Side-chain replacements in a minibinder against a mosquito odorant-binding protein

The binder covers a mostly helical surface on an odorant-binding protein from the gambiae species complex. Leucine, isoleucine, alanine and tyrosine give this surface nonpolar patches, while charged and polar side chains stand on the same helices and on the adjoining loops.

Target sequence: MLTIVVATSICLMATASANAPKSLSPELLQQMGQFRSECLRETGTTDEQIEQFNSPQSVQASHELQCYMYCMFRLHNVTRPNGELDLIDVYHAIPKQFNSIALKVLAKCNKSTGPIADACERAYSHHRCWKETEPEHYHLF

The binder has 67 residues and meets the target with its first and second helices.

Starting binder sequence: DNELFEDIKDFVKELVRRVRENIEDEGEDPEAVERELRDIVEDLIQVLRREAGSTPEQERELLELMN

Modelled complex:
């Protein structure tokens, strides 16, 4: 449980640096890849769409990619039953070495979850705000 | 600056609301959950100090939201 939650945090807010975080075990990386493969299959999202979104200036996401973002939240168990993001679960999912960056984006982006009915669009609104707030540390897996 | 402080203040208000719901809905241990909330708020105060600087009044206001 804690291991899965840690992988989610790294997927959403890990730095794009050349160095993999030392807190990521091979088992965690394998689990992240399994969730990625499942969410690609579920949503029809492609590796190329994810790669394009990771370009520094890119903030646009197709509805397929938005649903991929939501699928990854679901598989990492950071959503409430109503589809909203559980901010406490997200905070606990983040490795302690990233606490400062994570708390900054969570605080600044809390309002981006306004009255959006579509769960895929809500997930995207989080990702977009996180990327805009910390572009140097944001990475979509 | 004042924008980050206001964002943090609004976020702490939301955390407090969610913590109270967790105690009611999930039956979590109130003492453990309140300790976690305090740790999060203390970390948020450190974010404020690092990114914008803080006053003692701002820090007290954040801590008082947990009451």
């Amino acid at each position: 449980m804690l291991t899965i939650v840690v992988a989610t945090s790294i997927c959403l807010m890990a730095t794009a640096s050349a160095n993999a975080p030392k807190s990521l075990s091979p088992e965690l990386l394998q689990q992240m890849g399994q969730f990625r493969s499942e969410c690609l299959r579920e949503t029809g999202t492609t590796d190329e769409q994810i790669e394009q979104f990771n370009s520094p200036q890119s903030v646009q996401a197709s509805h397929e990619l938005q649903c991929y973002m939501y699928c990854m939240f679901r598989l990492h168990n950071v959503t409430r039953p109503n589809g909203e993001l559980d901010l406490i679960d997200v905070y606990h999912a983040i490795p302690k070495q990233f606490n400062s960056i994570a708390l900054k984006v969570l605080a600044k982006c809390n309002k981006s979850t306004g009255p959006i009915a579509d769960a895929c669009e809500r997930a995207y609104s989080h990702h977009r705000c996180w990327k805009e707030t910390e572009p140097e540390h944001y990475h979509l897996f | 600056d004042n924008e980050l402080f206001e964002d943090i203040k609004d976020f702490v208000k939301e955390l407090v609301r969610r913590v109270r719901e967790n105690i009611e809905d999930e039956g979590e241990d109130p003492e453990a959950v309140e300790r976690e909330l305090r740790d999060i708020v203390e970390d948020l105060i450190q974010v404020l100090r690092r990114e914008a600087g803080s006053t003692p009044e701002q820090e007290r206001e954040l801590l008082e939201l947990m009451n």

All structures here are computed, and so is every verdict on what a replacement does to binding; nothing is measured. Each design is made from and compared with the reference, meaning the best design so far, which at first is the starting binder.

1. V47E is predicted to weaken binding. On binder helix 2, Val47 rests against the target's Ser100 and Lys104. Glutamate stays against Ser100 and hydrogen-bonds to it, but leaves Lys104. Elsewhere, binder Glu51 and Asp7 lose their salt bridges to target Lys104 and Lys108, respectively, and binder Asp43 parts from target Leu103. The new hydrogen bond apparently cannot repay these losses, and valine stays.

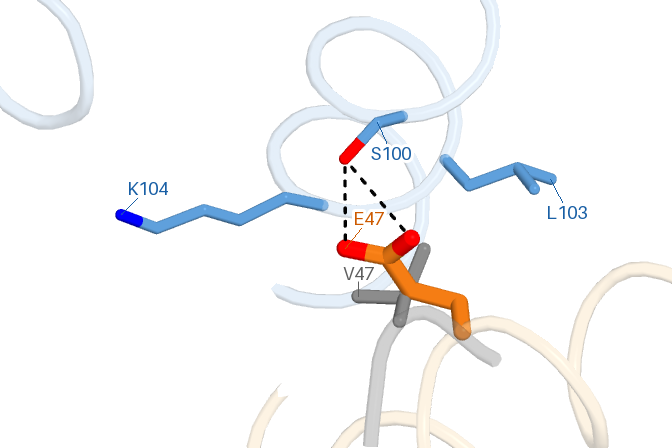
V47E, with the old side chain in gray, the new one in orange, and target Ser100, Leu103 and Lys104 in blue. The close-ups each come from a single predicted structure, whose polar contacts are dashed; some don't hold up in repeat predictions, and the text doesn't count them.

2. With R18I, computed binding goes down. Arg18, on binder helix 1, forms a salt bridge with target Asp86 while lying near the like charge of target Arg80. Isoleucine gives up both relationships for a nonpolar contact with target Ile88. Removing a possible repulsion looks attractive, but the result suggests that the salt bridge is worth more.

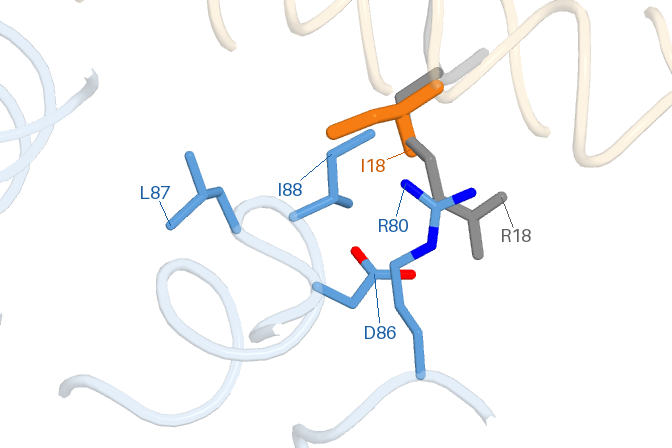
R18I beside target Arg80, Asp86, Leu87 and Ile88.

3. The R18A design is also predicted to bind worse. Alanine only grazes target Arg80 and has no charge to pair with Asp86. Binder Val19 comes into contact with target Ile88, while binder Asp7 loses its salt bridge to target Lys108. As with isoleucine, the missing Asp86 bridge is a likely cause, and the reference keeps Arg18.

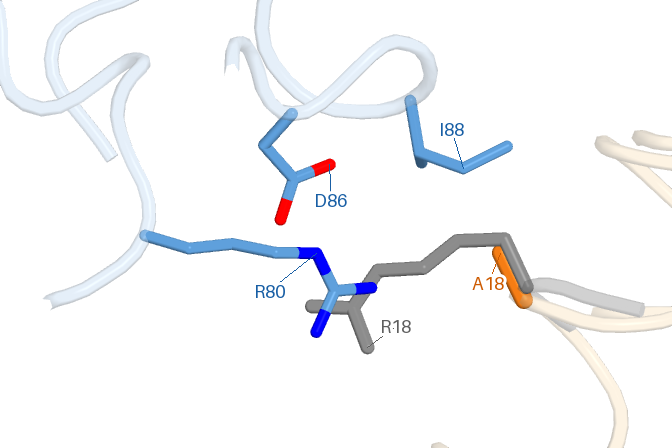
R18A with target Arg80, Asp86 and Ile88.

4. F11H makes predicted binding far weaker. The ring of Phe11, on binder helix 1, nestles among the target's Leu87, Leu106, Ala107 and Asn110. The histidine design cannot be placed reliably on the target, so there are no new contacts to interpret. A smaller, more polar ring is probably a poor match for these largely hydrophobic surroundings.

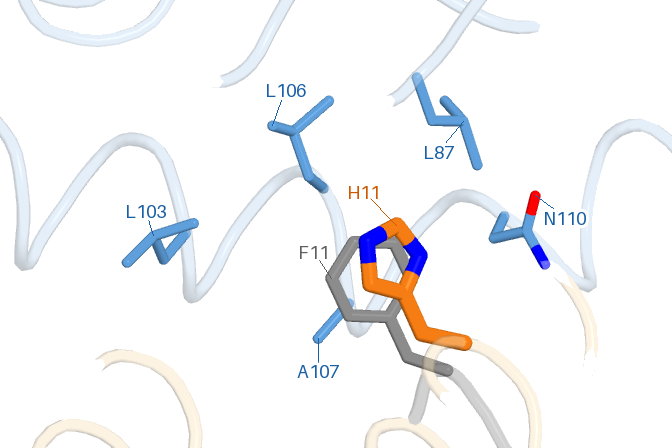
F11H among target Leu87, Leu103, Leu106, Ala107 and Asn110.

5. I40Q is predicted to impair binding. Ile40, on binder helix 2, lies against target Tyr91, and so does the glutamine, so the contacts alone do not explain the difference. One possibility is that a branched hydrocarbon suits the tyrosine ring better than an amide, which is costly to shield from water.

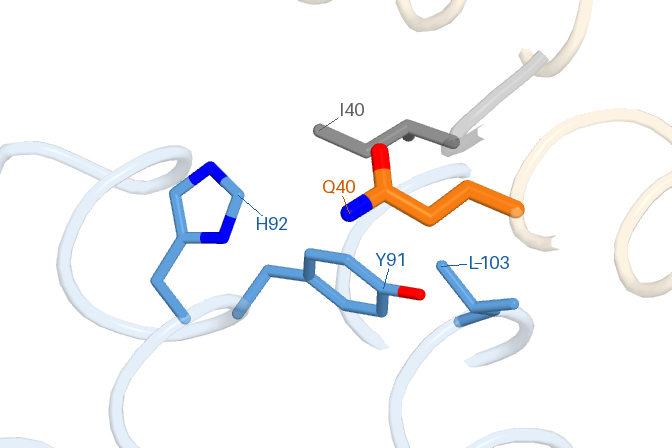
I40Q near target Tyr91, His92 and Leu103.

6. With N22R, computed binding goes up. Asn22, on binder helix 1, has no lasting contact with the target, whereas arginine reaches target Ile88. Arginine has a long hydrocarbon stem beneath its charged tip, and the added reach and contact surface plausibly account for the gain. This design becomes the reference.

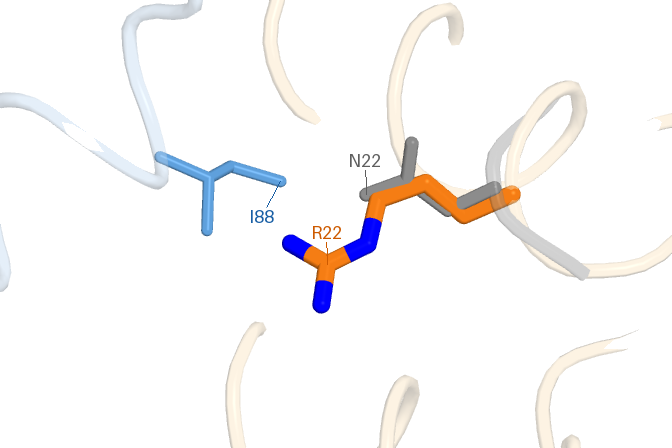
N22R and target Ile88.

7. E3D leaves predicted binding about the same. Glu3, near the beginning of binder helix 1, only brushes target Lys108, and the shorter aspartate has no consistent target partner. The charge is preserved, and so marginal a contact seems to matter little. The replacement is not carried forward.

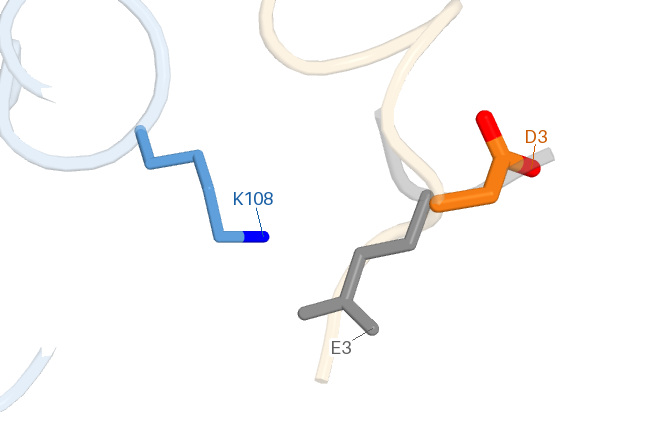
E3D and target Lys108.

8. D43K is predicted to strengthen binding. Asp43, on binder helix 2, hydrogen-bonds to target Tyr91 and touches target Leu103. Lysine keeps only the Leu103 contact, so no new partner explains the gain. Its flexible methylene chain may be a better neighbor for leucine than a carboxylate held close to the backbone. The reference now carries N22R+D43K.

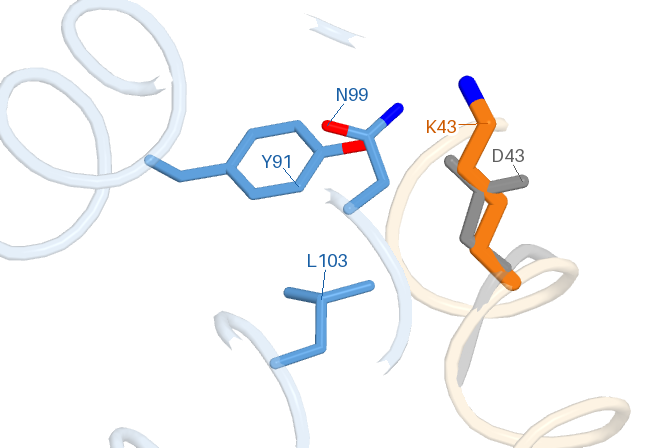
D43K beside target Tyr91, Asn99 and Leu103.

9. For D7W, predicted binding is weaker. In the current reference, Asp7 on binder helix 1 lies against target Lys108, though without the salt bridge seen at the start. Tryptophan also touches Lys108, but binder Leu4 no longer does. The bulky indole may disturb the fit around this lysine.

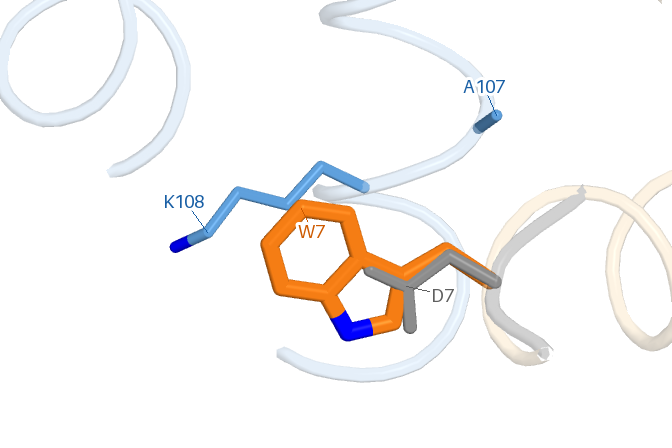
D7W with target Ala107 and Lys108.

10. D7F is likewise predicted to impair binding. Phenylalanine keeps the contact with target Lys108, and this time binder Leu4 keeps its own, so loss of the Leu4 contact cannot explain both results. The contacts offer no clear cause, although the two designs together suggest that an aromatic ring is ill suited to this position.

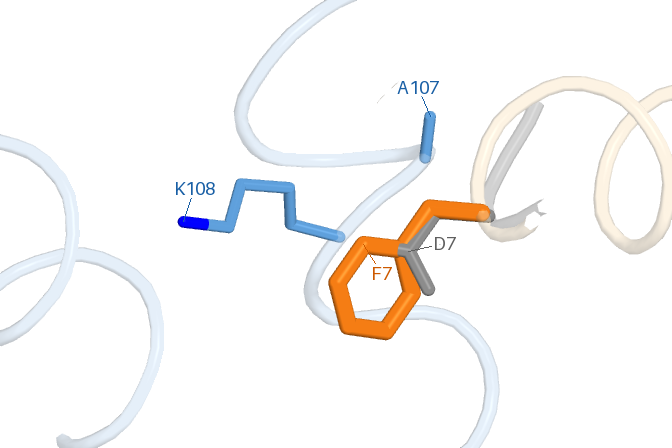
D7F next to target Ala107 and Lys108.

11. With D7E, computed binding is essentially unchanged. Glutamate maintains the aspartate's contact with target Lys108 and adds a salt bridge to it. Such pairs often bring little net benefit at a protein surface, where water competes for both charges, and that may be the case here. The reference retains Asp7.

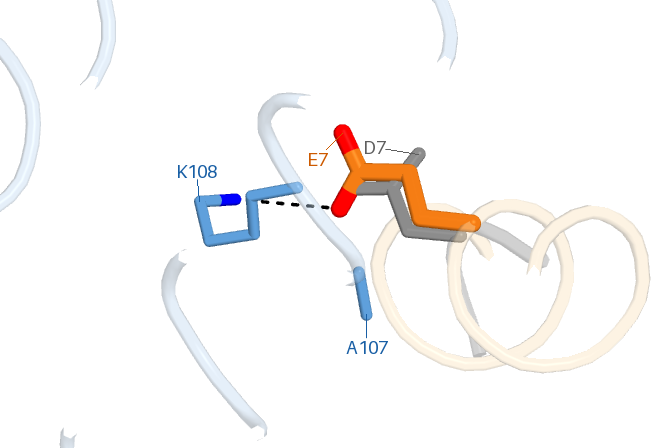
D7E alongside target Ala107 and Lys108.

12. The R18W design is predicted to bind worse. In the current reference, binder Arg18 lies against the target's Arg80, Asp86 and Ile88 and still forms its salt bridge with Asp86. Tryptophan hydrogen-bonds to Asp86 and touches target Ile88 and His92. Binder Phe11 also gains contact with Ile88, but binder Glu21 loses a salt bridge to Arg80. The new contacts appear not to make up for the lost charge pairs.

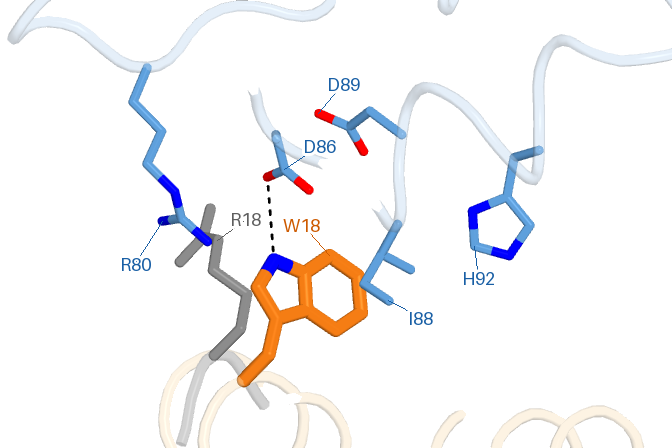
R18W among target Arg80, Asp86, Ile88, Asp89 and His92.

13. D7Q is predicted to leave binding about level. Glutamine stays against target Lys108 and forms a hydrogen bond with it. Since a neutral amide does as well as either acid, while both aromatics do worse, binder position 7 seems to favor polarity without requiring a negative charge. Asp7 again stays.

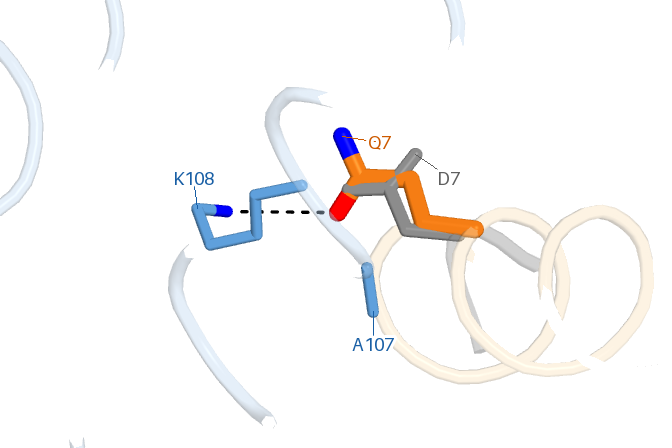
D7Q near target Ala107 and Lys108.

14. R18Y is predicted to weaken binding. Tyrosine touches target Asp86 but lacks the arginine's salt bridge and its contacts with target Arg80 and Ile88. Small, branched and aromatic replacements at binder position 18 all fall short, and their shared inability to pair a charge with Asp86 is the simplest explanation.

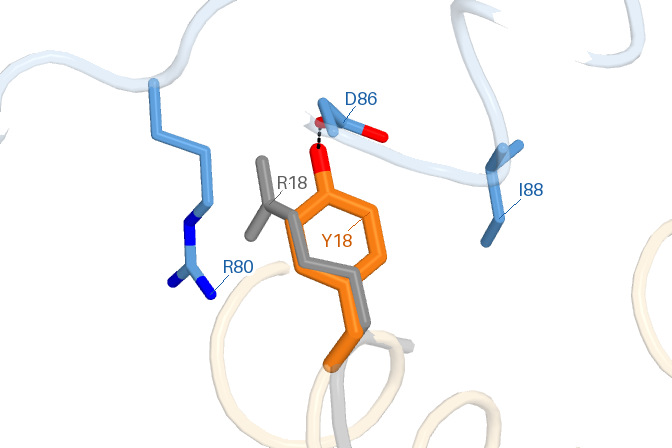
R18Y beside target Arg80, Asp86 and Ile88.

15. With K43Y, computed binding goes down sharply. Tyrosine keeps the lysine's contact with target Leu103 and adds one with target Asn99, while binder Arg50, farther along helix 2, loses its hydrogen bond to target Ser100. A rigid ring may shift the helix where a flexible lysine can adapt, though the contacts do not clearly account for so large a drop. Lys43 is retained.

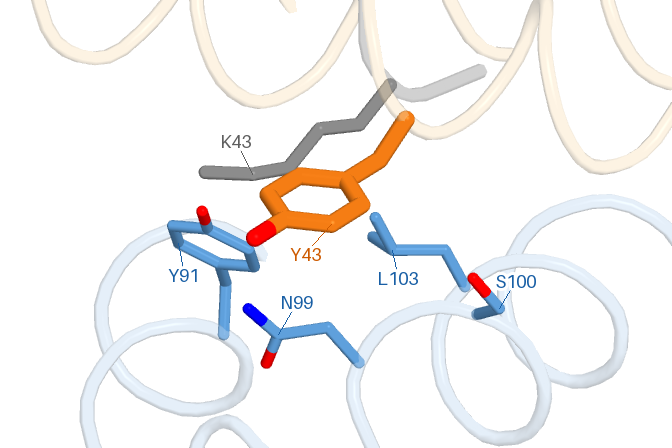
K43Y with target Tyr91, Asn99, Ser100 and Leu103.

16. E14Y is predicted to improve binding. Glu14, on binder helix 1, makes only glancing contact with target Asn110. Tyrosine settles against target Leu87 and hydrogen-bonds to its backbone. The gain plausibly comes from combining a ring that covers nonpolar surface with a hydroxyl that can engage the main chain. This design becomes the reference.

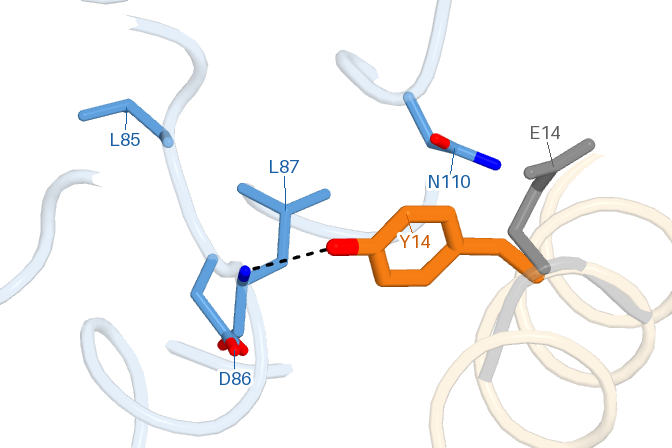
E14Y among target Leu85, Asp86, Leu87 and Asn110.

The best design overall carries E14Y+N22R+D43K. It is predicted to bind far better than the starting binder, and its interface is modelled with confidence.

Final binder sequence: DNELFEDIKDFVKYLVRRVRERIEDEGEDPEAVERELRDIVEKLIQVLRREAGSTPEQERELLELMN

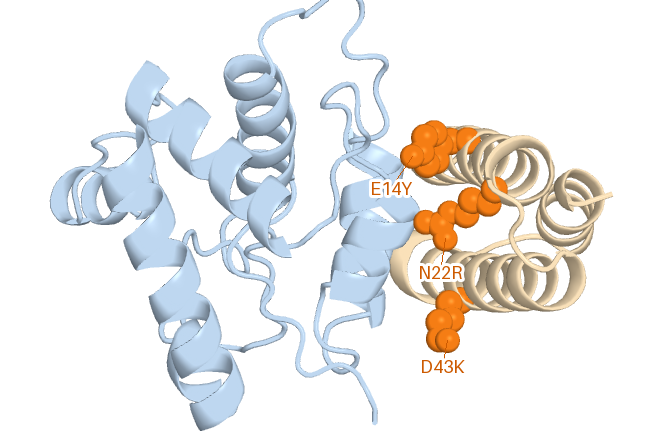
The whole final complex, with the target in pale blue, the binder in pale orange, and the side chains of E14Y+N22R+D43K as orange spheres.

On binder helix 1, the predictions favor a hydrophobic ring at position 11, where phenylalanine meets target Leu87, Leu106 and Ala107, and a tyrosine at 14 that both touches Leu87 and bonds to its backbone. They also favor arginine at 18 and 22. In the final model, both arginines lie against target Ile88 and pair with target Asp86, and Arg22 also pairs with target Asp89. Binder Leu15 and Glu21 meet target Ile88 and Arg80, respectively, though neither is varied here. Near target Lys108 there is more freedom: binder position 7 accepts aspartate, glutamate or glutamine, and position 3 accepts either acid.

On binder helix 2, the predictions favor branched nonpolar side chains at 40, against target Tyr91, and at 47, against target Ser100 and Lys104, with a flexible lysine at 43 over target Leu103. Binder Glu36, Arg50 and Glu51, also not varied, add polar links to target His92, Ser100 and Lys104, respectively.

The replacements to avoid most, judging by predicted binding, are histidine at binder position 11 and tyrosine at 43. The predictions also disfavor uncharged side chains at 18, aromatic rings at 7, glutamine at 40 and glutamate at 47, even where the replacement brings a new contact of its own.